Biochemist: The target is the metallopeptidase ImmA from Clostridia, possibly just one domain of it.

Target sequence: MNRRIKRIIAYYKRKLGTNDPLKIAQYLKIQVYFCPLGNIAGNYVYIRRVKWIFVNSDIEDDVFRQIVLAHELGHAILHPKENCAFMAHQTLLLTSRIERQANMFAAHLLISDDLLRNFSDFTHSQFCDCTGYPEELLNLRLIEQ

The starting design is a 63-residue minibinder: QSELEREIEQLEELIEEFERMIERLEDIDDLSDDEKEQLEIYRVQIRAVRELVEQYERELEEQ

The two are predicted to dock like this:
Amino acid sequence: MNRRIKRIIAYYKRKLGTNDPLKIAQYLKIQVYFCPLGNIAGNYVYIRRVKWIFVNSDIEDDVFRQIVLAHELGHAILHPKENCAFMAHQTLLLTSRIERQANMFAAHLLISDDLLRNFSDFTHSQFCDCTGYPEELLNLRLIEQ
Amino acid sequence: QSELEREIEQLEELIEEFERMIERLEDIDDLSDDEKEQLEIYRVQIRAVRELVEQYERELEEQ
């Protein structure tokens, strides 16, 4: 799975010059909306052959909002016909296989090799403090599978 | 047709699909915990999409 995710991300980096999940979603013609969703952090649905991503606009943390978008993009790419909601209280490590794969996609997309090299002298705690990423996301990025 | 009118049309089609999903679940007499959670997700989602349509309709009127 990790090799597949890395190839996909490398493809979009090469094709589009970016790892921005919104730009990748736009290229893939995915309909992306930011709107209030209560306790739901994000939702991916596939309905009438259209891919939809909704991200909760009430999420105050810009970094977490970006993680949610990257997570839903992971569903759109890896599990395109599965309807999946991401709850605001869900941890990144204690989820179903499908949710774990979406979390792995988000980790590899957002925490690039370039980013890791830029912070090569930092501890994991220092990296997370500087970037705003939760340690669980960094741990997912660093798993060698 | 304007881009905004096309977006409203797509969102209204999505609302129709959520309405069907909600109706199927509401017709079940004894919902499982998973079905109850799914129904709540659809209700939150359809409310959010309806509000977005209303916002876009107001923007059309202001043109």
């Amino acid at each position: 799975m990790n090799r597949r995710i890395k190839r996909i991300i490398a493809y979009y980096k090469r094709k589009l010059g970016t790892n921005d999940p919104l730009k990748i979603a736009q290229y893939l013609k995915i309909q992306v909306y930011f709107c209030p969703l209560g306790n739901i952090a994000g939702n991916y649905v596939y309905i009438r052959r259209v891919k939809w991503i909704f991200v909760n606009s009430d999420i105050e943390d810009d970094v977490f909002r970006q993680i949610v978008l990257a997570h839903e993009l992971g569903h759109a790419i890896l599990h395109p016909k599965e309807n999946c909601a991401f709850m605001a209280h869900q941890t990144l490590l204690l989820t179903s296989r499908i949710e774990r794969q979406a979390n792995m996609f988000a980790a590899h997309l957002l925490i690039s090799d370039d980013l890791l090299r830029n912070f090569s002298d930092f501890t994991h705690s220092q990296f997370c403090d500087c970037t705003g990423y939760p340690e669980e996301l960094l741990n997912l990025r660093l798993i060698e599978q | 047709q304007s881009e905004l009118e096309r977006e409203i049309e797509q969102l209204e089609e999505l609302i129709e699909e959520f309405e069907r999903m909600i109706e199927r679940l509401e017709d079940i007499d004894d919902l499982s915990d998973d079905e109850k959670e799914q129904l709540e997700i659809y209700r939150v989602q359809i409310r959010a999409v309806r509000e977005l349509v209303e916002q876009y309709e107001r923007e059309l009127e202001e043109q």

What is the site like?

Structural biologist: It is a largely hydrophobic patch of target strands, including Tyr33, Val45, Ile47, Trp52 and Phe54, bordered by loops carrying Leu37, Ile40 and Arg48. Two binder helices lie against it. All structures and outcomes here are computed rather than measured, so real binding may differ.

Biochemist: Each round mutates the reference, the best binder so far. Is p.Glu17Gln/p.Glu37Phe predicted to bind more strongly or more weakly?

Structural biologist: More weakly. In the first helix, Gln17 still touches target Ile47 but, being neutral, loses glutamate's salt bridge to target Arg48. In the second, Phe37 finds no lasting partner, whereas Glu37 grazed target Met87. The lost charge is a plausible cause, though not isolated.

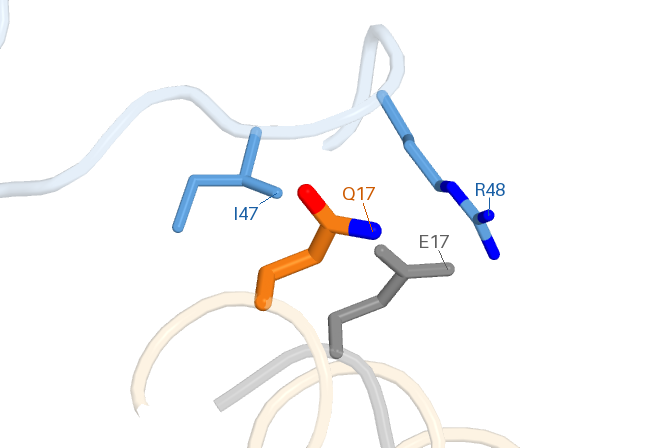
p.Glu17Gln beside target Ile47 and Arg48, with the old side chain gray, the new one orange and target residues blue. The close-ups each come from a single predicted structure, whose polar contacts are dashed; only those that persist from model to model count as bonds in the text.

Biochemist: What's p.Leu14Tyr/p.Val44Ile likely to do to binding?

Structural biologist: Likely diminish it. Leu14, in the first helix, nestles against target Ile47, Trp52 and Phe54; tyrosine keeps these and adds target Val45. Ile44, in the second, meets target Leu37 and Ile40 just as valine did. The contacts alone don't explain the decline.

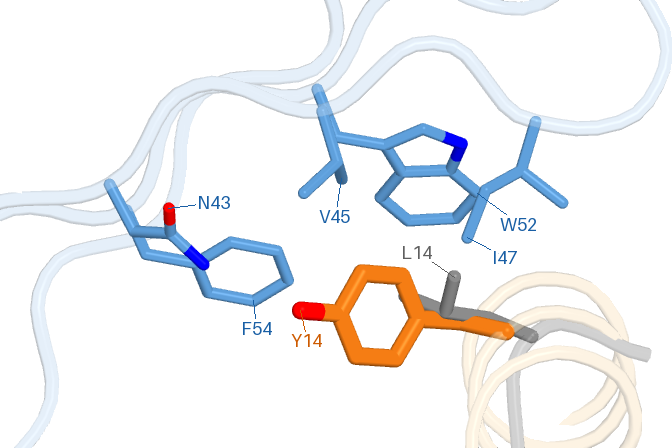
p.Leu14Tyr with target Asn43, Val45, Ile47, Trp52 and Phe54.

Biochemist: How does p.Glu7Phe/p.Leu14Thr compare with the reference?

Structural biologist: It probably underperforms by a wide margin, and the model cannot place it reliably. Glu7, early in the first helix, only brushed target Tyr33, so I suspect the small, polar threonine, a poor substitute for leucine against aromatic rings.

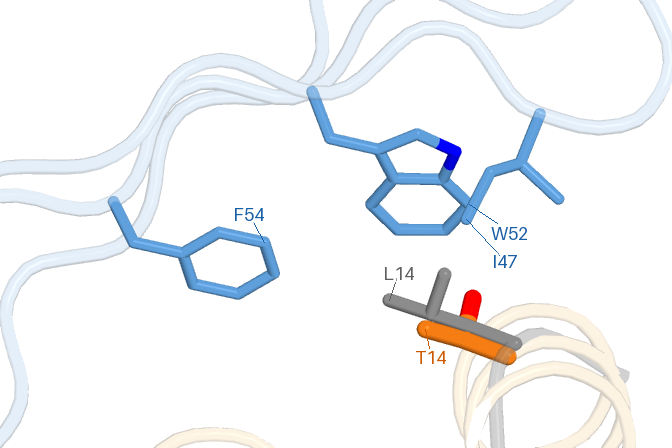
p.Leu14Thr laid onto the earlier design's pose, with target Ile47, Trp52 and Phe54.

Biochemist: True or false: p.Leu11Thr/p.Gln45Met changes binding very little.

Structural biologist: False; predicted binding deteriorates. First-helix Leu11 rests on target Tyr33 and Trp52, while threonine only skims Trp52. Second-helix Met45 keeps target Phe54 and trades glutamine's hydrogen bond to target Asn43 for packing against Asn43 and Leu37. Either mutation could be responsible.

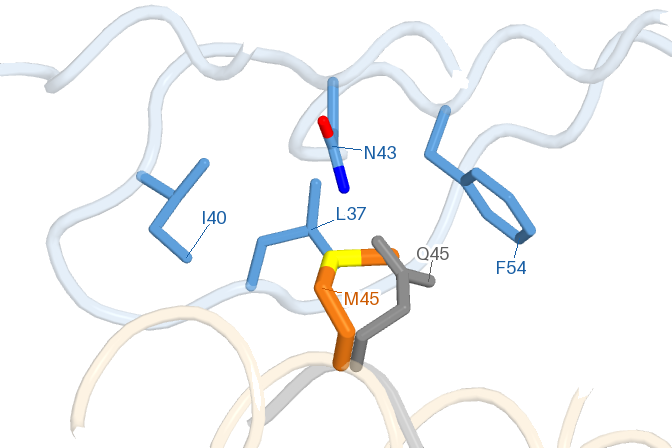
p.Gln45Met with target Leu37, Ile40, Asn43 and Phe54.

Biochemist: Stronger or weaker with p.Phe18Asp?

Structural biologist: Much weaker, in the prediction. This first-helix phenylalanine covers target Val45, whereas aspartate holds no contact. Putting a charge where a hydrophobic ring sat is presumably costly.

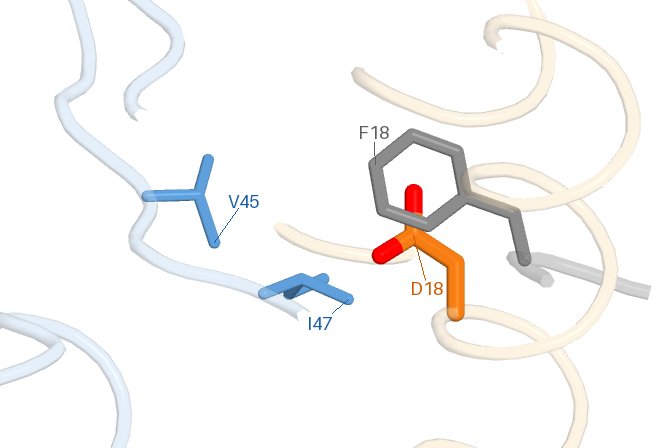
p.Phe18Asp with target Val45 and Ile47.

Biochemist: What should we expect from p.Glu17Asp?

Structural biologist: It likely enhances binding, and it becomes the reference. Asp17 retains target Ile47 and the salt bridge, though it no longer packs against target Arg48, and binder Leu14 loses Ile47. The shorter acid may hold its charge in a better position, but the contacts don't show why.

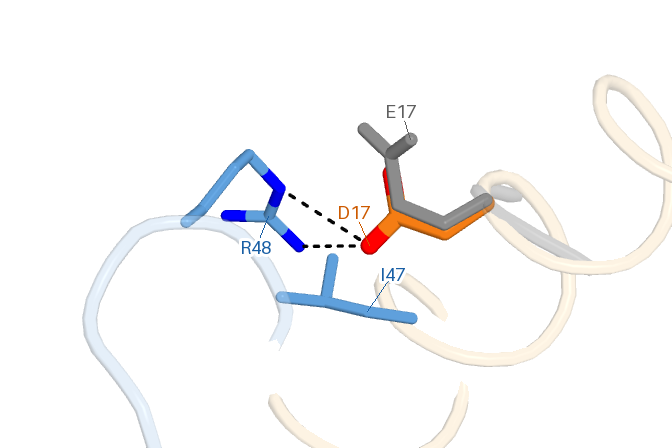
p.Glu17Asp with target Ile47 and Arg48.

Biochemist: How does p.Lys36Arg measure up?

Structural biologist: It probably matches the reference, which stays. Neither side chain at this second-helix position engages the target consistently, and the charge is conserved.

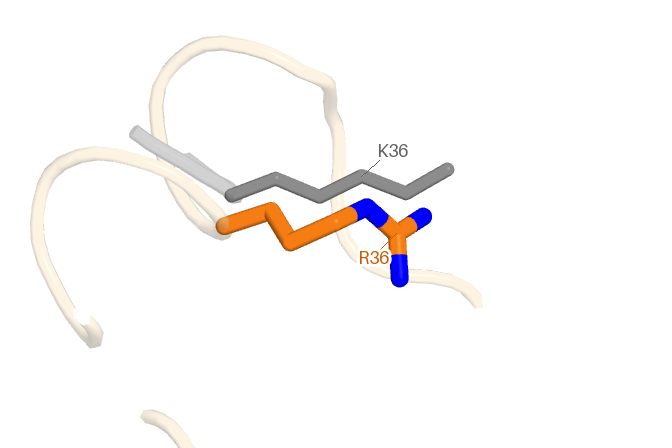
p.Lys36Arg, with no target residue near enough to draw.

Biochemist: True or false: p.Leu14Tyr/p.Tyr42Ile makes little difference.

Structural biologist: False; predicted binding deteriorates sharply, with no trustworthy placement. Leu14 lay against target Trp52 and Phe54, while second-helix Tyr42 only grazed target Asn83. Tyrosine at 14 has now featured in two setbacks, though never alone.

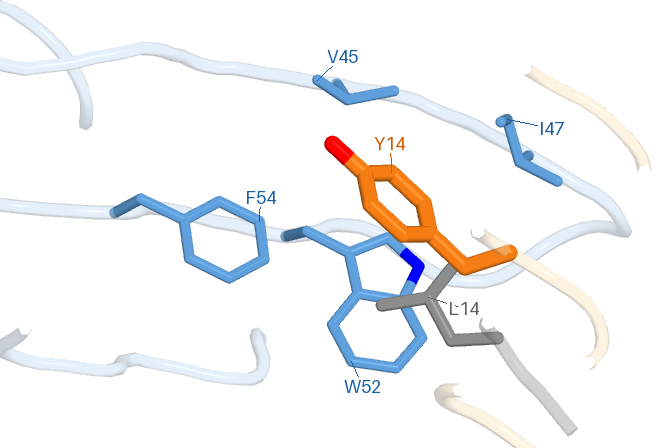
p.Leu14Tyr with target Val45, Ile47, Trp52 and Phe54.

Biochemist: Which word fits p.Leu14Phe, stronger or weaker?

Structural biologist: Weaker, the model says. The ring adds target Val45 and Ile47 to Trp52 and Phe54, but the binder shifts. Its Asp17 and Gln45 gain packing, while its Leu11 loses target Trp52, its Tyr56 loses target Tyr33, and its Glu13 loses a salt bridge to target Arg48. Extra bulk here seems to unseat contacts elsewhere.

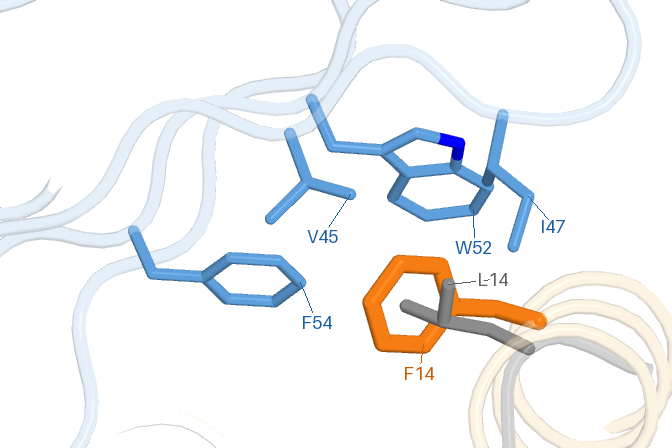
p.Leu14Phe with target Val45, Ile47, Trp52 and Phe54.

Biochemist: What's the likely effect of p.Glu7Met/p.Leu14Val?

Structural biologist: Likely much diminished binding, with no dependable arrangement of the complex. Glu7 was marginal, and valine is shorter than leucine and less suited to a helix. Position 14 may need leucine's particular shape against target Trp52 and Phe54, although this pair cannot prove it.

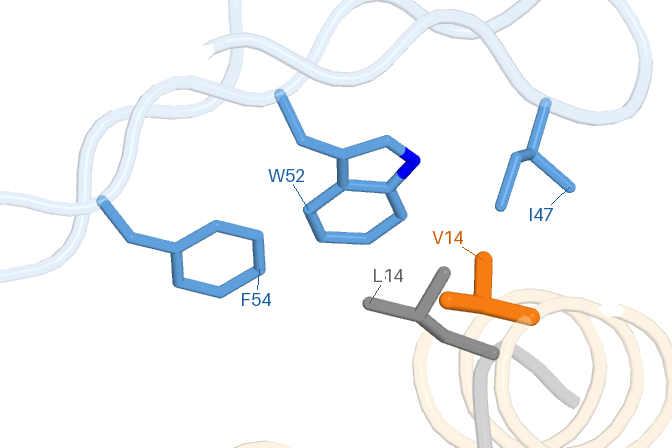
p.Leu14Val with target Ile47, Trp52 and Phe54.

Biochemist: How does p.Glu7Lys/p.Gln10Met fare against the reference?

Structural biologist: It probably outperforms it, and both mutations carry forward. Lys7 brushes target Tyr33 as glutamate did. One helical turn along, Gln10 hardly reached target Gln31 and Trp52, but methionine settles against both. Its flexible, nonpolar chain suits a tryptophan ring, though the lysine may contribute too.

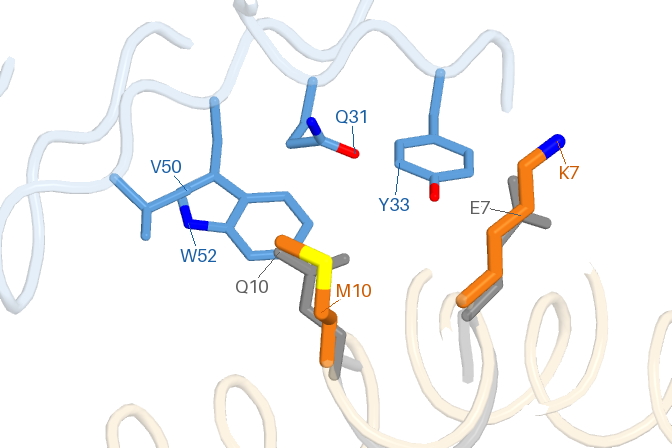
p.Gln10Met and p.Glu7Lys with target Gln31, Tyr33, Val50 and Trp52.

Biochemist: True or false: p.Glu37Gln/p.Val49Gln leaves binding much as it is.

Structural biologist: False; it is predicted to deteriorate greatly. Gln37 loses a faint touch on target Met87. Second-helix Gln49 meets target Phe54 as valine did, but binder Gln45 slips off that ring and packs against target Asn43. A polar amide may be unwelcome in this hydrophobic spot.

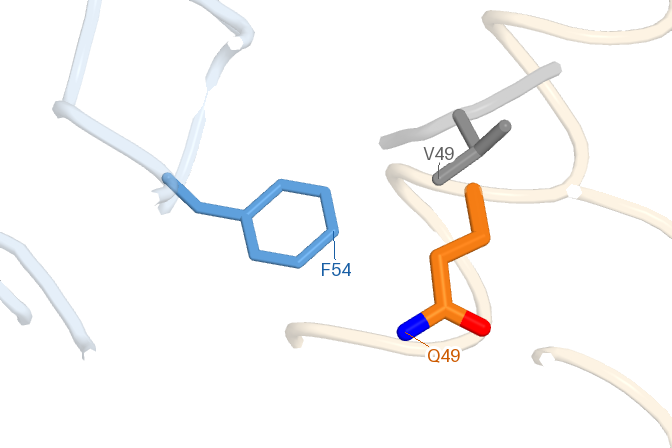
p.Val49Gln with target Phe54.

Biochemist: Is p.Arg43Lys stronger or weaker?

Structural biologist: Neither; predicted binding is about equal, so the reference stands. This second-helix position stays positive and has no persistent target partner either way.

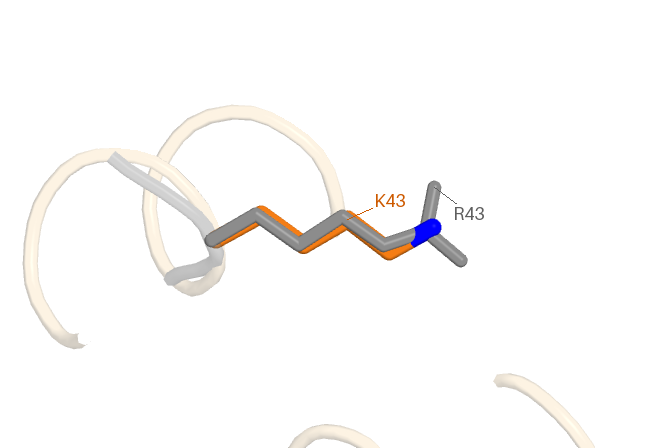
p.Arg43Lys, with no target residue near enough to draw.

Biochemist: What's p.Ala48Gln likely to do?

Structural biologist: Likely diminish binding severely; the model finds no convincing fit. Ala48, in the second helix, sits against target Cys35, where there may be no room for a longer side chain.

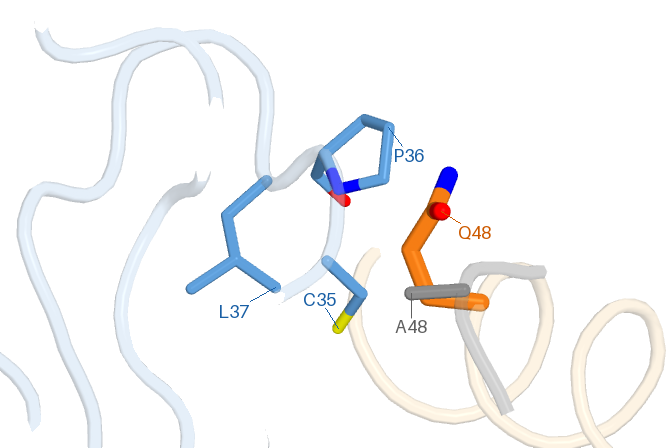
p.Ala48Gln with target Cys35, Pro36 and Leu37.

Biochemist: How do you rate p.Glu13Val/p.Glu51Leu?

Structural biologist: It probably underperforms the reference. First-helix Val13 packs against target Arg48, which Glu13 only skims in this reference, and second-helix Leu51 loses glutamate's light touch on target Pro36. Acids may suit these edges better, but the contacts are inconclusive.

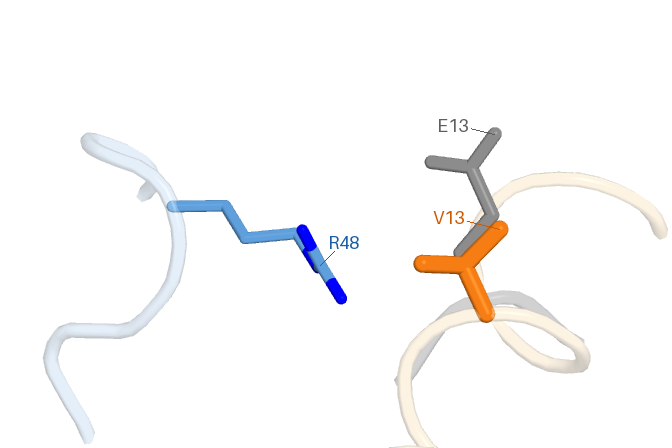
p.Glu13Val with target Arg48.

Biochemist: True or false: p.Leu14Pro/p.Met21Phe has little effect.

Structural biologist: False; predicted binding falls steeply. Pro14 keeps target Trp52 but loses Phe54, while first-helix Phe21 leans on target Ile47, which methionine only brushed. The binder shifts: its Phe18 gains target Ile47 and Phe54, but its Met10 loses both partners and its Asp17 trades Ile47 for packing on Arg48. Proline plausibly distorts the helix.

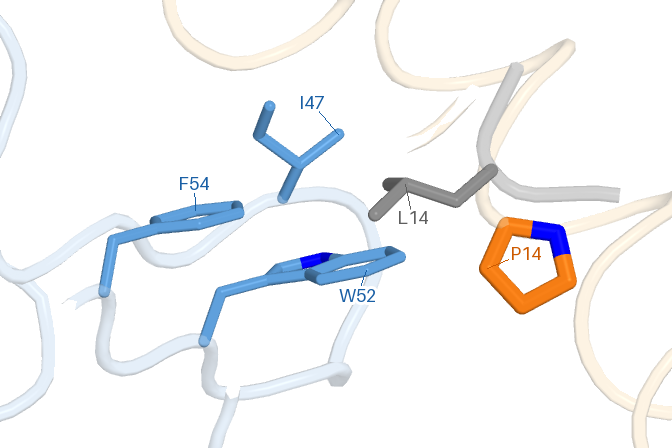
p.Leu14Pro with target Ile47, Trp52 and Phe54.

Biochemist: Stronger or weaker for p.Glu13Asp/p.Leu52Met?

Structural biologist: Far weaker, as modelled. Asp13 skims target Arg48 just as glutamate did. Second-helix Met52 keeps leucine's contacts with target Tyr33 and Cys35 and adds Phe54. Nothing in these contacts accounts for so large a drop.

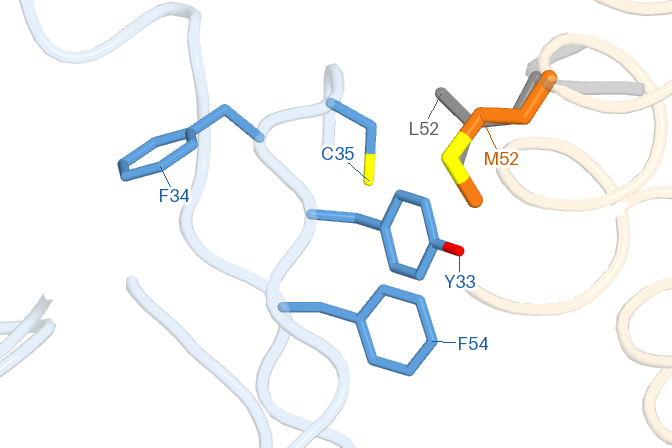
p.Leu52Met with target Tyr33, Phe34, Cys35 and Phe54.

Biochemist: What would p.Gln45Met/p.Ala48Gly do to binding?

Structural biologist: Likely enhance it, giving a new reference. Met45 again exchanges a hydrogen bond for packing, spanning target Leu37, Asn43 and Phe54. Gly48 only lightly touches target Cys35 and Pro36, and binder Glu51 now rests against Pro36. Removing alanine's methyl may let the helix settle closer. Met45 fared worse alongside Thr11, so its value may depend on context, and neither mutation earns sole credit.

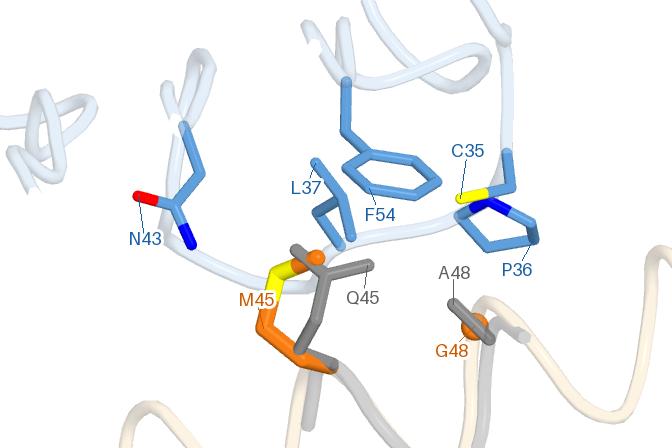
p.Gln45Met and p.Ala48Gly with target Cys35, Pro36, Leu37, Asn43 and Phe54.

Biochemist: How does p.Arg20Glu/p.Ile41Tyr compare?

Structural biologist: It probably underperforms the reference. First-helix Glu20 removes a positive charge near target Arg48 but forms no lasting contact. Second-helix Tyr41 keeps target Ile40 yet loses isoleucine's contact with target Ala85, and binder Met21 leaves target Ile47. Lost packing may outweigh any relief from repulsion.

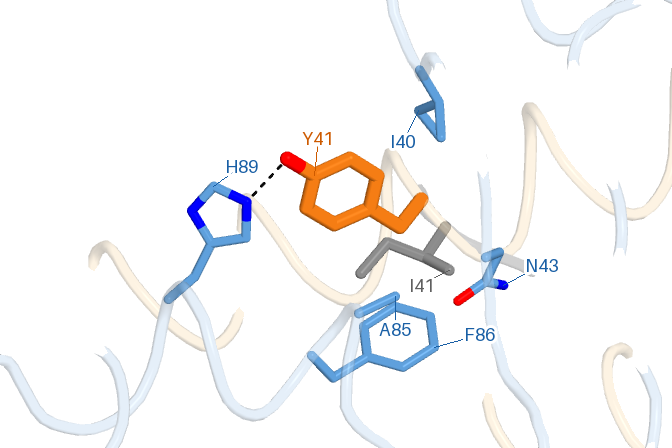
p.Ile41Tyr with target Ile40, Asn43, Ala85, Phe86 and His89.

Biochemist: Which design comes out best overall?

Structural biologist: The one carrying p.Glu7Lys/p.Gln10Met/p.Glu17Asp/p.Gln45Met/p.Ala48Gly. It is predicted to bind far better than the start, with a confidently modelled interface.

Its sequence is: QSELERKIEMLEELIEDFERMIERLEDIDDLSDDEKEQLEIYRVMIRGVRELVEQYERELEEQ

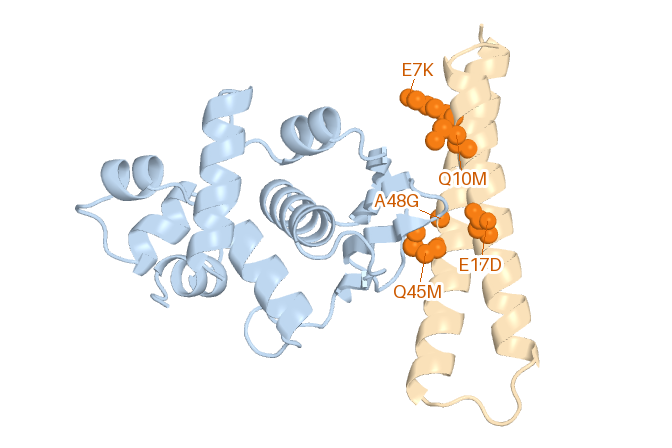
The final complex, with the target pale blue, the binder pale orange and side chains that differ from the start as orange spheres.

Biochemist: So what does this target want from a binder?

Structural biologist: The predictions favor closely fitted hydrophobic side chains, with an acid at the edge. On the first helix, that means Met10, Leu11 and Leu14 around target Trp52, Phe18 on target Val45, and Asp17 paired with target Arg48, supported by Glu13.

On the second, they favor Ile41 and Val44 by target Ile40, Met45 and Val49 on target Phe54, and Leu52 and Tyr56 on target Tyr33. Binder position 48 should stay tiny, with glycine alongside Met45 doing best. Positions 36 and 43 tolerate swaps between lysine and arginine.

They argue against a charge at 18, bulk at 48 and replacing Leu14, and less directly against polar residues at 11 or 49 and neutralizing 17. Added contacts help little unless the rest of the interface stays seated.